# Reading a Two-Helix Interface: Substitutions Against YfdD

The target is UPF0223 protein YfdD from *Lentilactobacillus kefiri*, and the binder is an 80-residue minibinder.

Target sequence: MADGYEYPLIDGLNVDEIIDVVNFYQMVEQAYEQSGGVKRSDFLAAYRKFQKILPSKMEEKQLEREFENRSGYDAYQVIKASKDAQSVNLKIHEA
Starting binder sequence: DEEKLSEEEIYEMEEEFEQSLAKFQQNFIERAAEELEEAAGGDDPEEVIKRLERRFRRFLNAEEQLRKQFDRIIEKHLRQ

Every structure here is modelled, and whether a change helps or hurts binding is likewise a computed prediction that no experiment has checked. The starting binder is the first baseline; a variant replaces the baseline only if it is predicted to bind better.

1. Should Phe24Met + Arg31Pro + Arg58Lys + Phe70Leu be considered a gain-of-binding variant? In the baseline, Phe24 lies against the target's Ile19 and Val22, Arg31 hydrogen-bonds to its Asn23 and Gln26, and Phe70 rests on its Val15. Arg58 forms salt bridges with the target's Asp3, Glu29 and Glu33 and also contacts Tyr5. No, the variant is predicted to lose binding, and the baseline stays. Met24 keeps only Val22, Pro31 meets Gln34 instead, and Leu70 has little hold on Val15. Lys58 still reaches Asp3 and Tyr5 but keeps a salt bridge only with Glu33. That thinner charge pairing may be part of the cost, though four substitutions came together.

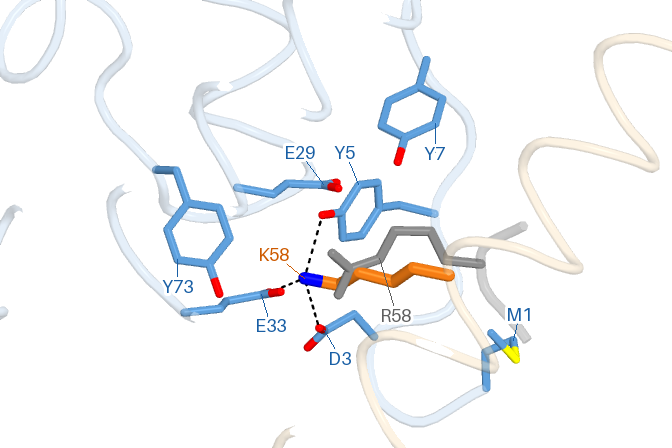
Close-up of Arg58Lys, with the old side chain gray, the new one orange and the target's residues, including Asp3, Tyr5, Glu29 and Glu33, in blue. The close-ups each come from a single predicted structure, whose polar contacts are dashed; some don't hold up in repeat predictions, and the text doesn't count them.

2. Evaluate Ser20Val + Arg54Tyr: better binder, worse binder, or equivalent? Ser20, on the first helix, hydrogen-bonds to the target's Asp16. Arg54, on the second, forms salt bridges with the target's Asp3 and Glu33. The prediction is a much worse binder, so the baseline is unchanged. Val20 now touches the target's Val15 and Ile18, while Tyr54 lies along Gln30, Glu33 and Gln34 and hydrogen-bonds to Glu33. Nearby, Arg58 loses its contact with Tyr5, and Leu66 and Gln69 both lose Ile18. One likely factor is that valine's side chain cannot hydrogen-bond to Asp16, but the two substitutions are not separated.

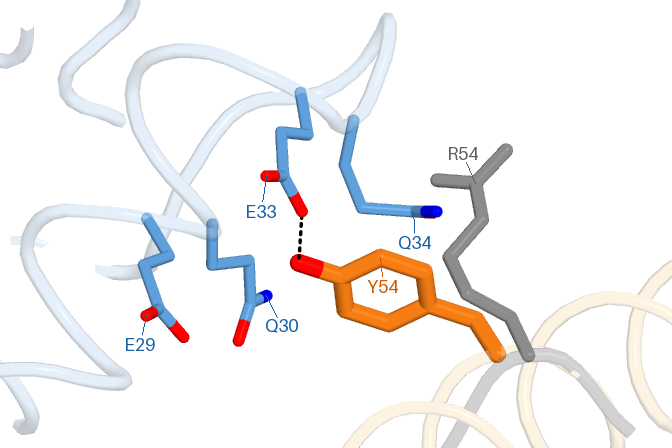
Close-up of Arg54Tyr, with the old binder laid onto the new pose, beside the target's Glu29, Gln30, Glu33 and Gln34.

3. What's the likely effect of Phe24Val + Gln69Tyr? Phe24 covers the target's Ile19 and Val22, and Gln69, on the second helix, sits against its Leu9 and Ile18. A large loss in binding is predicted, and the baseline stands. Tyr69 actually gains contacts: it touches the target's Leu9, Leu13 and Ile18 and hydrogen-bonds to the backbone of Ile10 and Leu13. Val24, however, keeps only Ile19, and Arg55 loses its salt bridge with Glu33. Valine is smaller than phenylalanine, so it probably covers less of this greasy patch. The share owed to each substitution remains unknown.

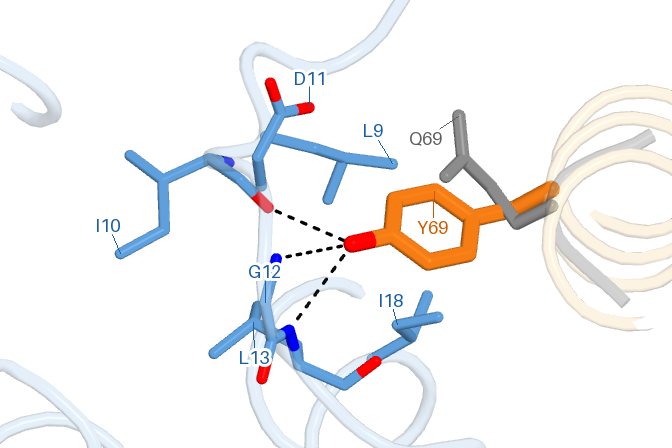
Close-up of Gln69Tyr near the target's Leu9, Ile10, Leu13 and Ile18.

4. True or false: with Lys50Arg + Phe70His, the binder is predicted to bind the target less well than the baseline does. Lys50 has no steady contact with the target, and Phe70 rests on the target's Val15. False; it is predicted to bind better, so Arg50 and His70 are carried forward. Arg50 still has no steady contact, and His70 only grazes Val15. Leu66 now covers Val15, and Gln69 hydrogen-bonds to the backbone of the target's Leu13. Against that, Arg54 loses its salt bridge with Glu33, Gln65 its contact with Glu6, and Gln69 its contact with Leu9. With gains and losses this mixed, the contacts do not explain the improvement.

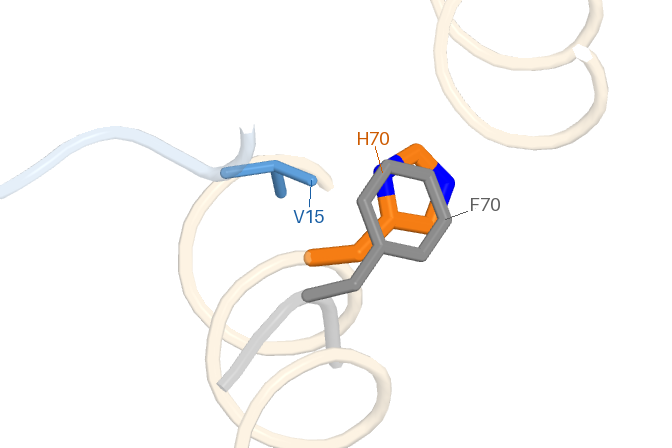
Close-up of Phe70His beside the target's Val15.

5. Is the Ser20Asn + Phe24Met + Arg57Asp + Arg58Met variant predicted to bind the target more strongly? In the new baseline, Ser20 hydrogen-bonds to the target's Asp16, Phe24 covers Ile19 and Val22, and Arg57 lightly touches Asp3. Arg58 contacts Tyr5, Tyr7 and Glu29 and forms salt bridges with Glu29 and Glu33. No, it appears to bind far more weakly, and the baseline stays. The model cannot place the new side chains reliably, so there are no new contacts to interpret. Uncharged Met58 cannot pair with the two glutamates, which may contribute, but nothing here isolates it.

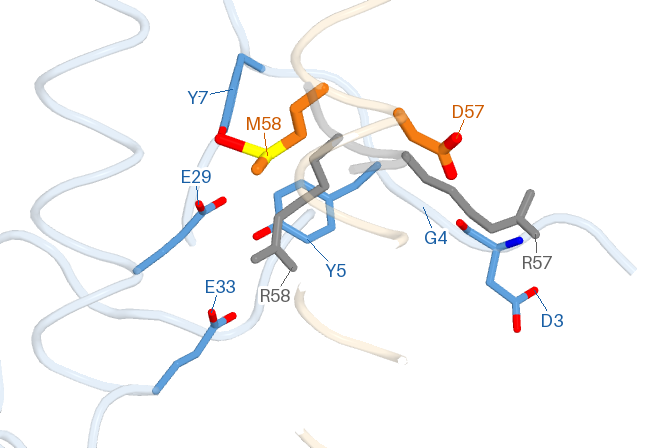
Close-up of Arg57Asp and Arg58Met near the target's Asp3, Tyr5, Tyr7, Glu29 and Glu33.

6. Should Arg51Tyr + Ala62Trp be considered a gain-of-binding variant? Arg51 lightly touches the target's Glu33, and Ala62 fits against its Tyr7 and Val22. No, a large loss of binding is predicted, and neither substitution is kept. Tyr51 lies against the target's Glu33 and Gln34, and Trp62 reaches Tyr7, Ile19 and Val22. Elsewhere, Glu35 and Glu38 lose their contacts with Gln34, and Arg55 loses its salt bridge with Glu33. Tryptophan is far bulkier than alanine and may crowd this spot, although Tyr51 could share the blame.

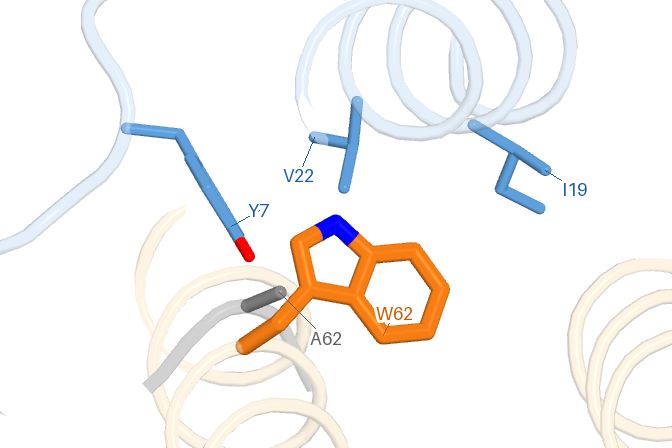
Close-up of Ala62Trp beside the target's Tyr7, Ile19 and Val22.

7. Evaluate Arg54Gly + Ile73Glu: better binder, worse binder, or equivalent? Arg54 now only skims the target's Asp3, and Ile73, near the end of the second helix, has no steady contact. The prediction is a better binder, so Gly54 and Glu73 join the baseline. Gly54 still skims Asp3, while Glu73 hydrogen-bonds to the backbone of the target's Val15. Arg58 also gains a hydrogen bond to the backbone of Asp3 and a contact with Gly4, and Gln69 gains Asn14. The polar side chain at 73 probably helps by bonding where isoleucine could not, though Gly54 arrived with it.

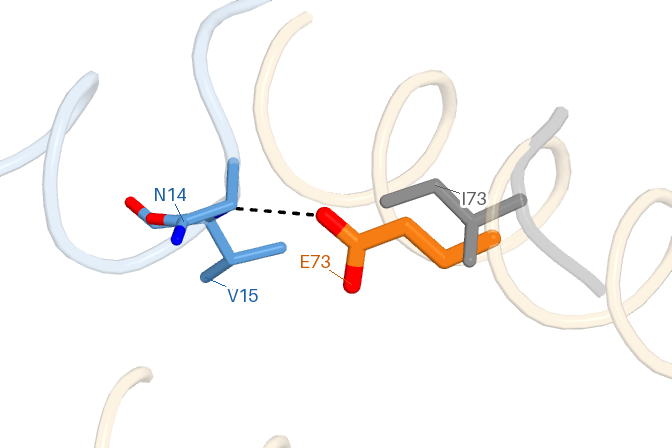
Close-up of Ile73Glu with the target's Asn14 and Val15.

8. What's the likely effect of Glu14His + Arg31Lys? Glu14 has no steady contact with the target, and Arg31 lightly brushes its Gln26, Met27 and Gln30. Likely no real change, by prediction, so the baseline keeps Glu14 and Arg31. His14 also stays clear of the target, while Lys31 hydrogen-bonds to Asn23. Both arginine and lysine are long and polar, which probably suits the polar residues around position 31.

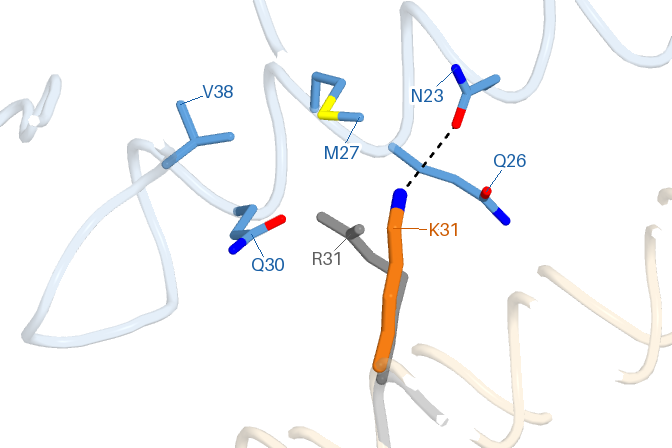
Close-up of Arg31Lys near the target's Asn23, Gln26, Met27 and Gln30.

9. True or false: with Arg50Glu + Arg58Leu, the binder is predicted to bind the target less well than the baseline does. Arg50 has no steady contact. Arg58 forms salt bridges with the target's Glu29 and Glu33, hydrogen-bonds to Tyr5 and to the backbone of Asp3, and touches Gly4 and Tyr7. True; it is predicted to bind far less well, and the baseline remains. The whole pose shifts. Leu58 now touches Glu29 and Gln30, and its backbone hydrogen-bonds to Gln26. Phe24 loses Val22, and Arg55 loses its salt bridge with Glu33. Leucine cannot replace arginine's charge pairing, the likeliest reason, since Glu50 still makes no steady contact.

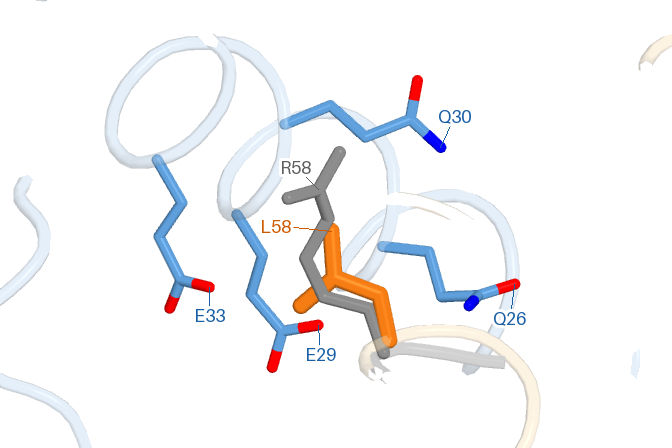
Close-up of Arg58Leu, with the old binder laid onto the new pose, near the target's Gln26, Glu29, Gln30 and Glu33.

10. Is the Phe24Val + Glu35Lys + Glu38Ser + Arg51Glu variant predicted to bind the target more strongly? Phe24 covers the target's Ile19 and Val22, Glu35 touches Gln34, Glu38 grazes Gln34 to Gly36, and Arg51 lies against Glu33. No, it appears to bind far more weakly, and the baseline holds. Val24 merely grazes its neighbors, and Lys35 and Ser38 have no steady contact. Ser20 also loses its hydrogen bond to Asp16, though Arg31 gains a salt bridge with Glu29. Glu51 sits close to Glu33, and these like charges probably repel, but four substitutions share the result.

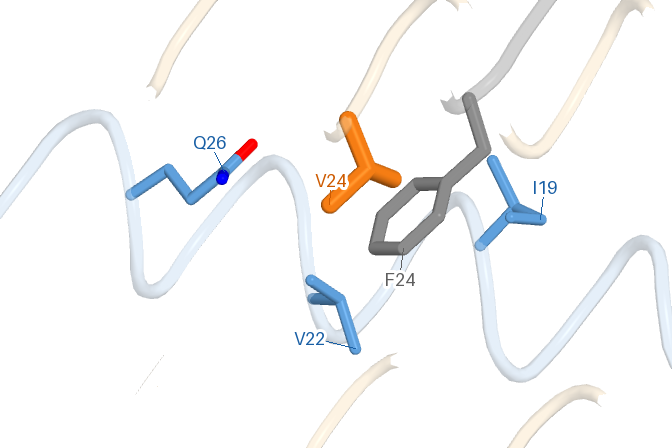
Close-up of Phe24Val beside the target's Ile19, Val22 and Gln26.

11. Should Arg31Tyr + Glu35His + Asn61Glu + His70Trp be considered a gain-of-binding variant? Arg31 brushes the target's Gln26, Met27 and Gln30, Glu35 touches Gln34, and His70 grazes Val15. Asn61 hydrogen-bonds to the backbone of Gly4 and Tyr5 and touches Glu6. No, a large loss of binding is predicted, and the baseline is retained. Tyr31 contacts Gln30 and hydrogen-bonds to Glu33, but His35 and Trp70 make only slight contact. Glu61 loses both hydrogen bonds and is left near the target's Glu6, where like charges may be unfavorable. No single substitution can be held responsible.

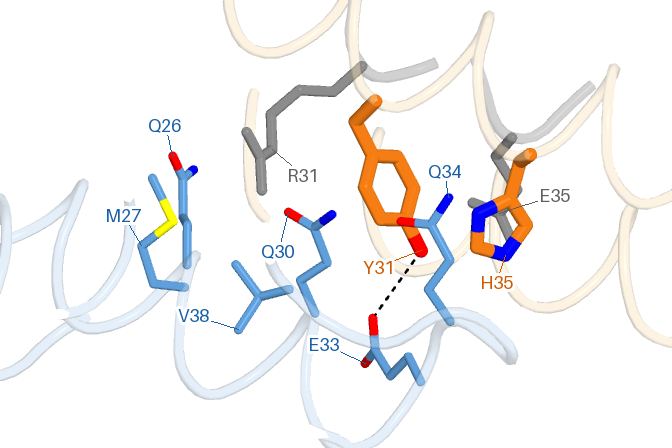
Close-up of Arg31Tyr and Glu35His near the target's Gln26, Gln30, Glu33 and Gln34.

12. Evaluate Glu53Asp + Asn61Leu: better binder, worse binder, or equivalent? Glu53 has no steady contact, while Asn61 hydrogen-bonds to the backbone of the target's Gly4 and Tyr5 and touches Glu6. The prediction is equivalent, so the baseline does not change. Asp53 remains without contact. Leu61 gives up the hydrogen bonds but lies against Tyr5 and Glu6, and Ala62 loses Val22. Leucine's contact with the aromatic Tyr5 may offset the lost hydrogen bonds.

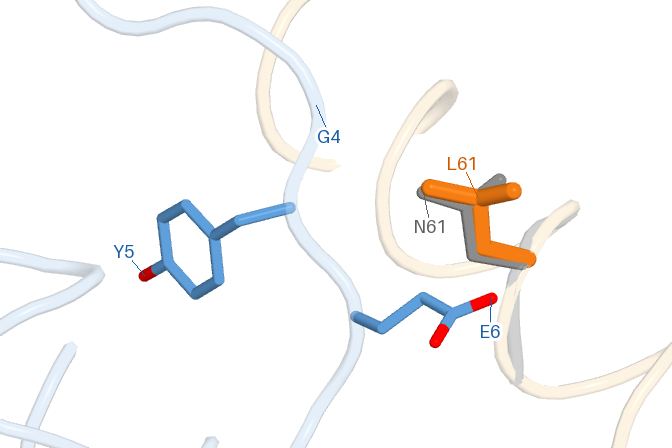
Close-up of Asn61Leu with the target's Gly4, Tyr5 and Glu6.

13. What's the likely effect of Glu14Arg + Arg31Gln + Glu37Arg + Leu66Val? Glu14 and Glu37 have no steady contacts, and Arg31 only brushes the target. Leu66 covers the target's Val15, Ile18 and Ile19. Likely no real change, according to the prediction, and the baseline stays. Arg14 and Arg37 remain clear of the target, and Gln31 hydrogen-bonds to Gln26 and Gln30. Val66 loses Val15 but keeps both isoleucines, while Gln65 loses its hydrogen bond to the backbone of Tyr7. Valine is smaller than leucine but still hydrophobic, which may be enough here.

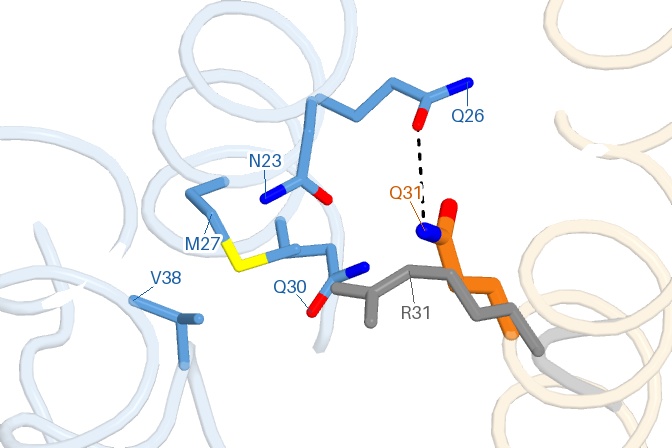
Close-up of Arg31Gln near the target's Asn23, Gln26, Met27 and Gln30.

14. True or false: with Glu38Ser + Arg51Met, the binder is predicted to bind the target less well than the baseline does. Glu38 grazes the target's Gln34, Ser35 and Gly36, and Arg51 lies against Glu33. False; it is predicted to bind just as well, which is not enough to replace the baseline. Ser38 makes no steady contact, Met51 still touches Glu33, and Glu35 gains a hydrogen bond to Gln34. Arg51 had no salt bridge with Glu33 to lose, which may be why an uncharged side chain is tolerated.

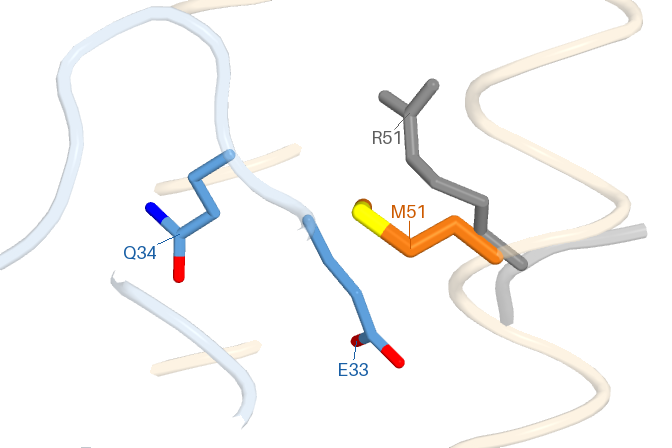
Close-up of Arg51Met beside the target's Glu33 and Gln34.

15. Is the Gln26Ala + Glu34Gly + Glu35Ile + Arg51Ile variant predicted to bind the target more strongly? The binder's own Gln26 and Glu34 have no steady contacts. Its Glu35 touches the target's Gln34, and its Arg51 touches Glu33. Yes, it appears to bind more strongly, and all four substitutions are carried forward. Ala26 and Gly34 remain without contact, while Ile35 and Ile51 touch the same target residues as before. Glu38 gains a hydrogen bond to the backbone of Ser35, and Arg55 loses its contact with Gln34. Such small shifts do not clearly account for the gain.

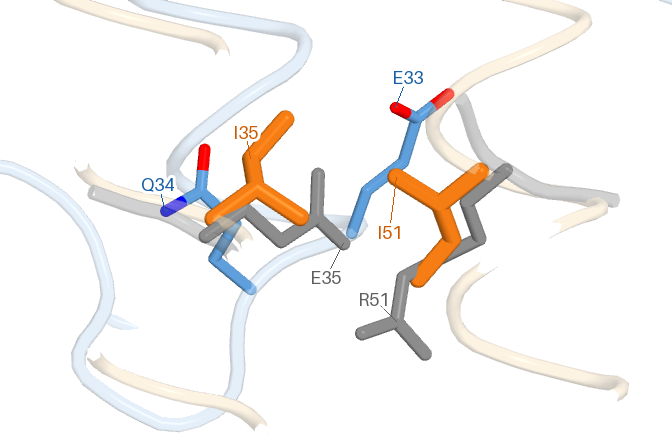
Close-up of Glu35Ile and Arg51Ile beside the target's Glu33 and Gln34.

16. Should Arg55Gln + Arg58Asn + Asn61Lys + Ala62Phe be considered a gain-of-binding variant? Arg55 forms a salt bridge with the target's Glu33 and hydrogen-bonds to Gln34. Arg58 pairs with Glu29 and Glu33 and contacts Asp3, Tyr5 and Tyr7. Asn61 hydrogen-bonds to the backbone of Gly4 and Tyr5, and Ala62 touches Tyr7 and Val22. No, a large loss of binding is predicted, and the baseline stays. None of the new side chains has a dependable modelled position. Gln55 and Asn58 are uncharged and cannot restore the salt bridges, a probable but unisolated cause.

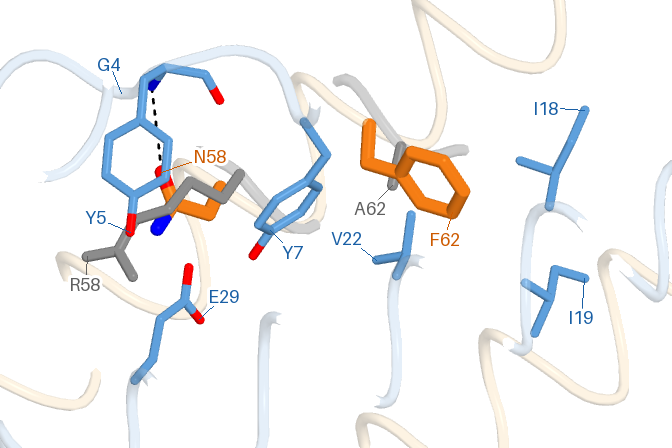
Close-up of Arg58Asn and Ala62Phe near the target's Tyr5, Tyr7, Val22 and Glu29.

The overall best is therefore the variant from paragraph 15, predicted to bind far better than the starting binder. It carries Gln26Ala, Glu34Gly, Glu35Ile, Lys50Arg, Arg51Ile, Arg54Gly, Phe70His and Ile73Glu.

Final binder sequence: DEEKLSEEEIYEMEEEFEQSLAKFQANFIERAAGILEEAAGGDDPEEVIRILEGRFRRFLNAEEQLRKQHDREIEKHLRQ

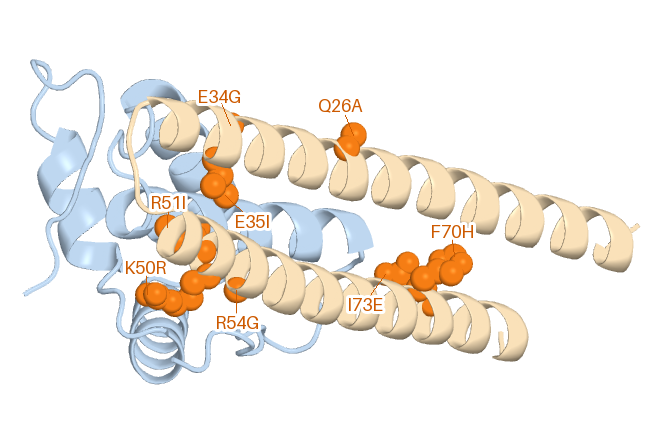
The whole final complex, with the target pale blue, the binder pale orange and the side chains that differ from the start shown as orange spheres.

What does this target want from a binder? The predictions favor arginine at 58, facing the target's acidic Glu29 and Glu33 and its Tyr5: lysine, methionine, leucine and asparagine all appear in weaker variants, though always with other substitutions. Arg55 adds a second charge pairing with Glu33. On the first helix, they favor a large aromatic at 24 over Ile19 and Val22, since every variant with methionine or valine there ranks lower, and a small hydroxyl side chain at 20, near Asp16. Position 66 wants a hydrophobic residue, and valine may serve as well as leucine. Position 62 seems to want something small, as both variants with a bulky aromatic there fare much worse. Glu73 is favored for its hydrogen bond to the backbone of Val15.

Other positions are more forgiving. Arginine, lysine and glutamine look interchangeable at 31, and asparagine and leucine at 61. At 51, methionine is tolerated and isoleucine appears in the best design, whereas glutamate is best avoided so close to Glu33. Most variants changed several residues at once, so these preferences are guides for the next design, not settled rules.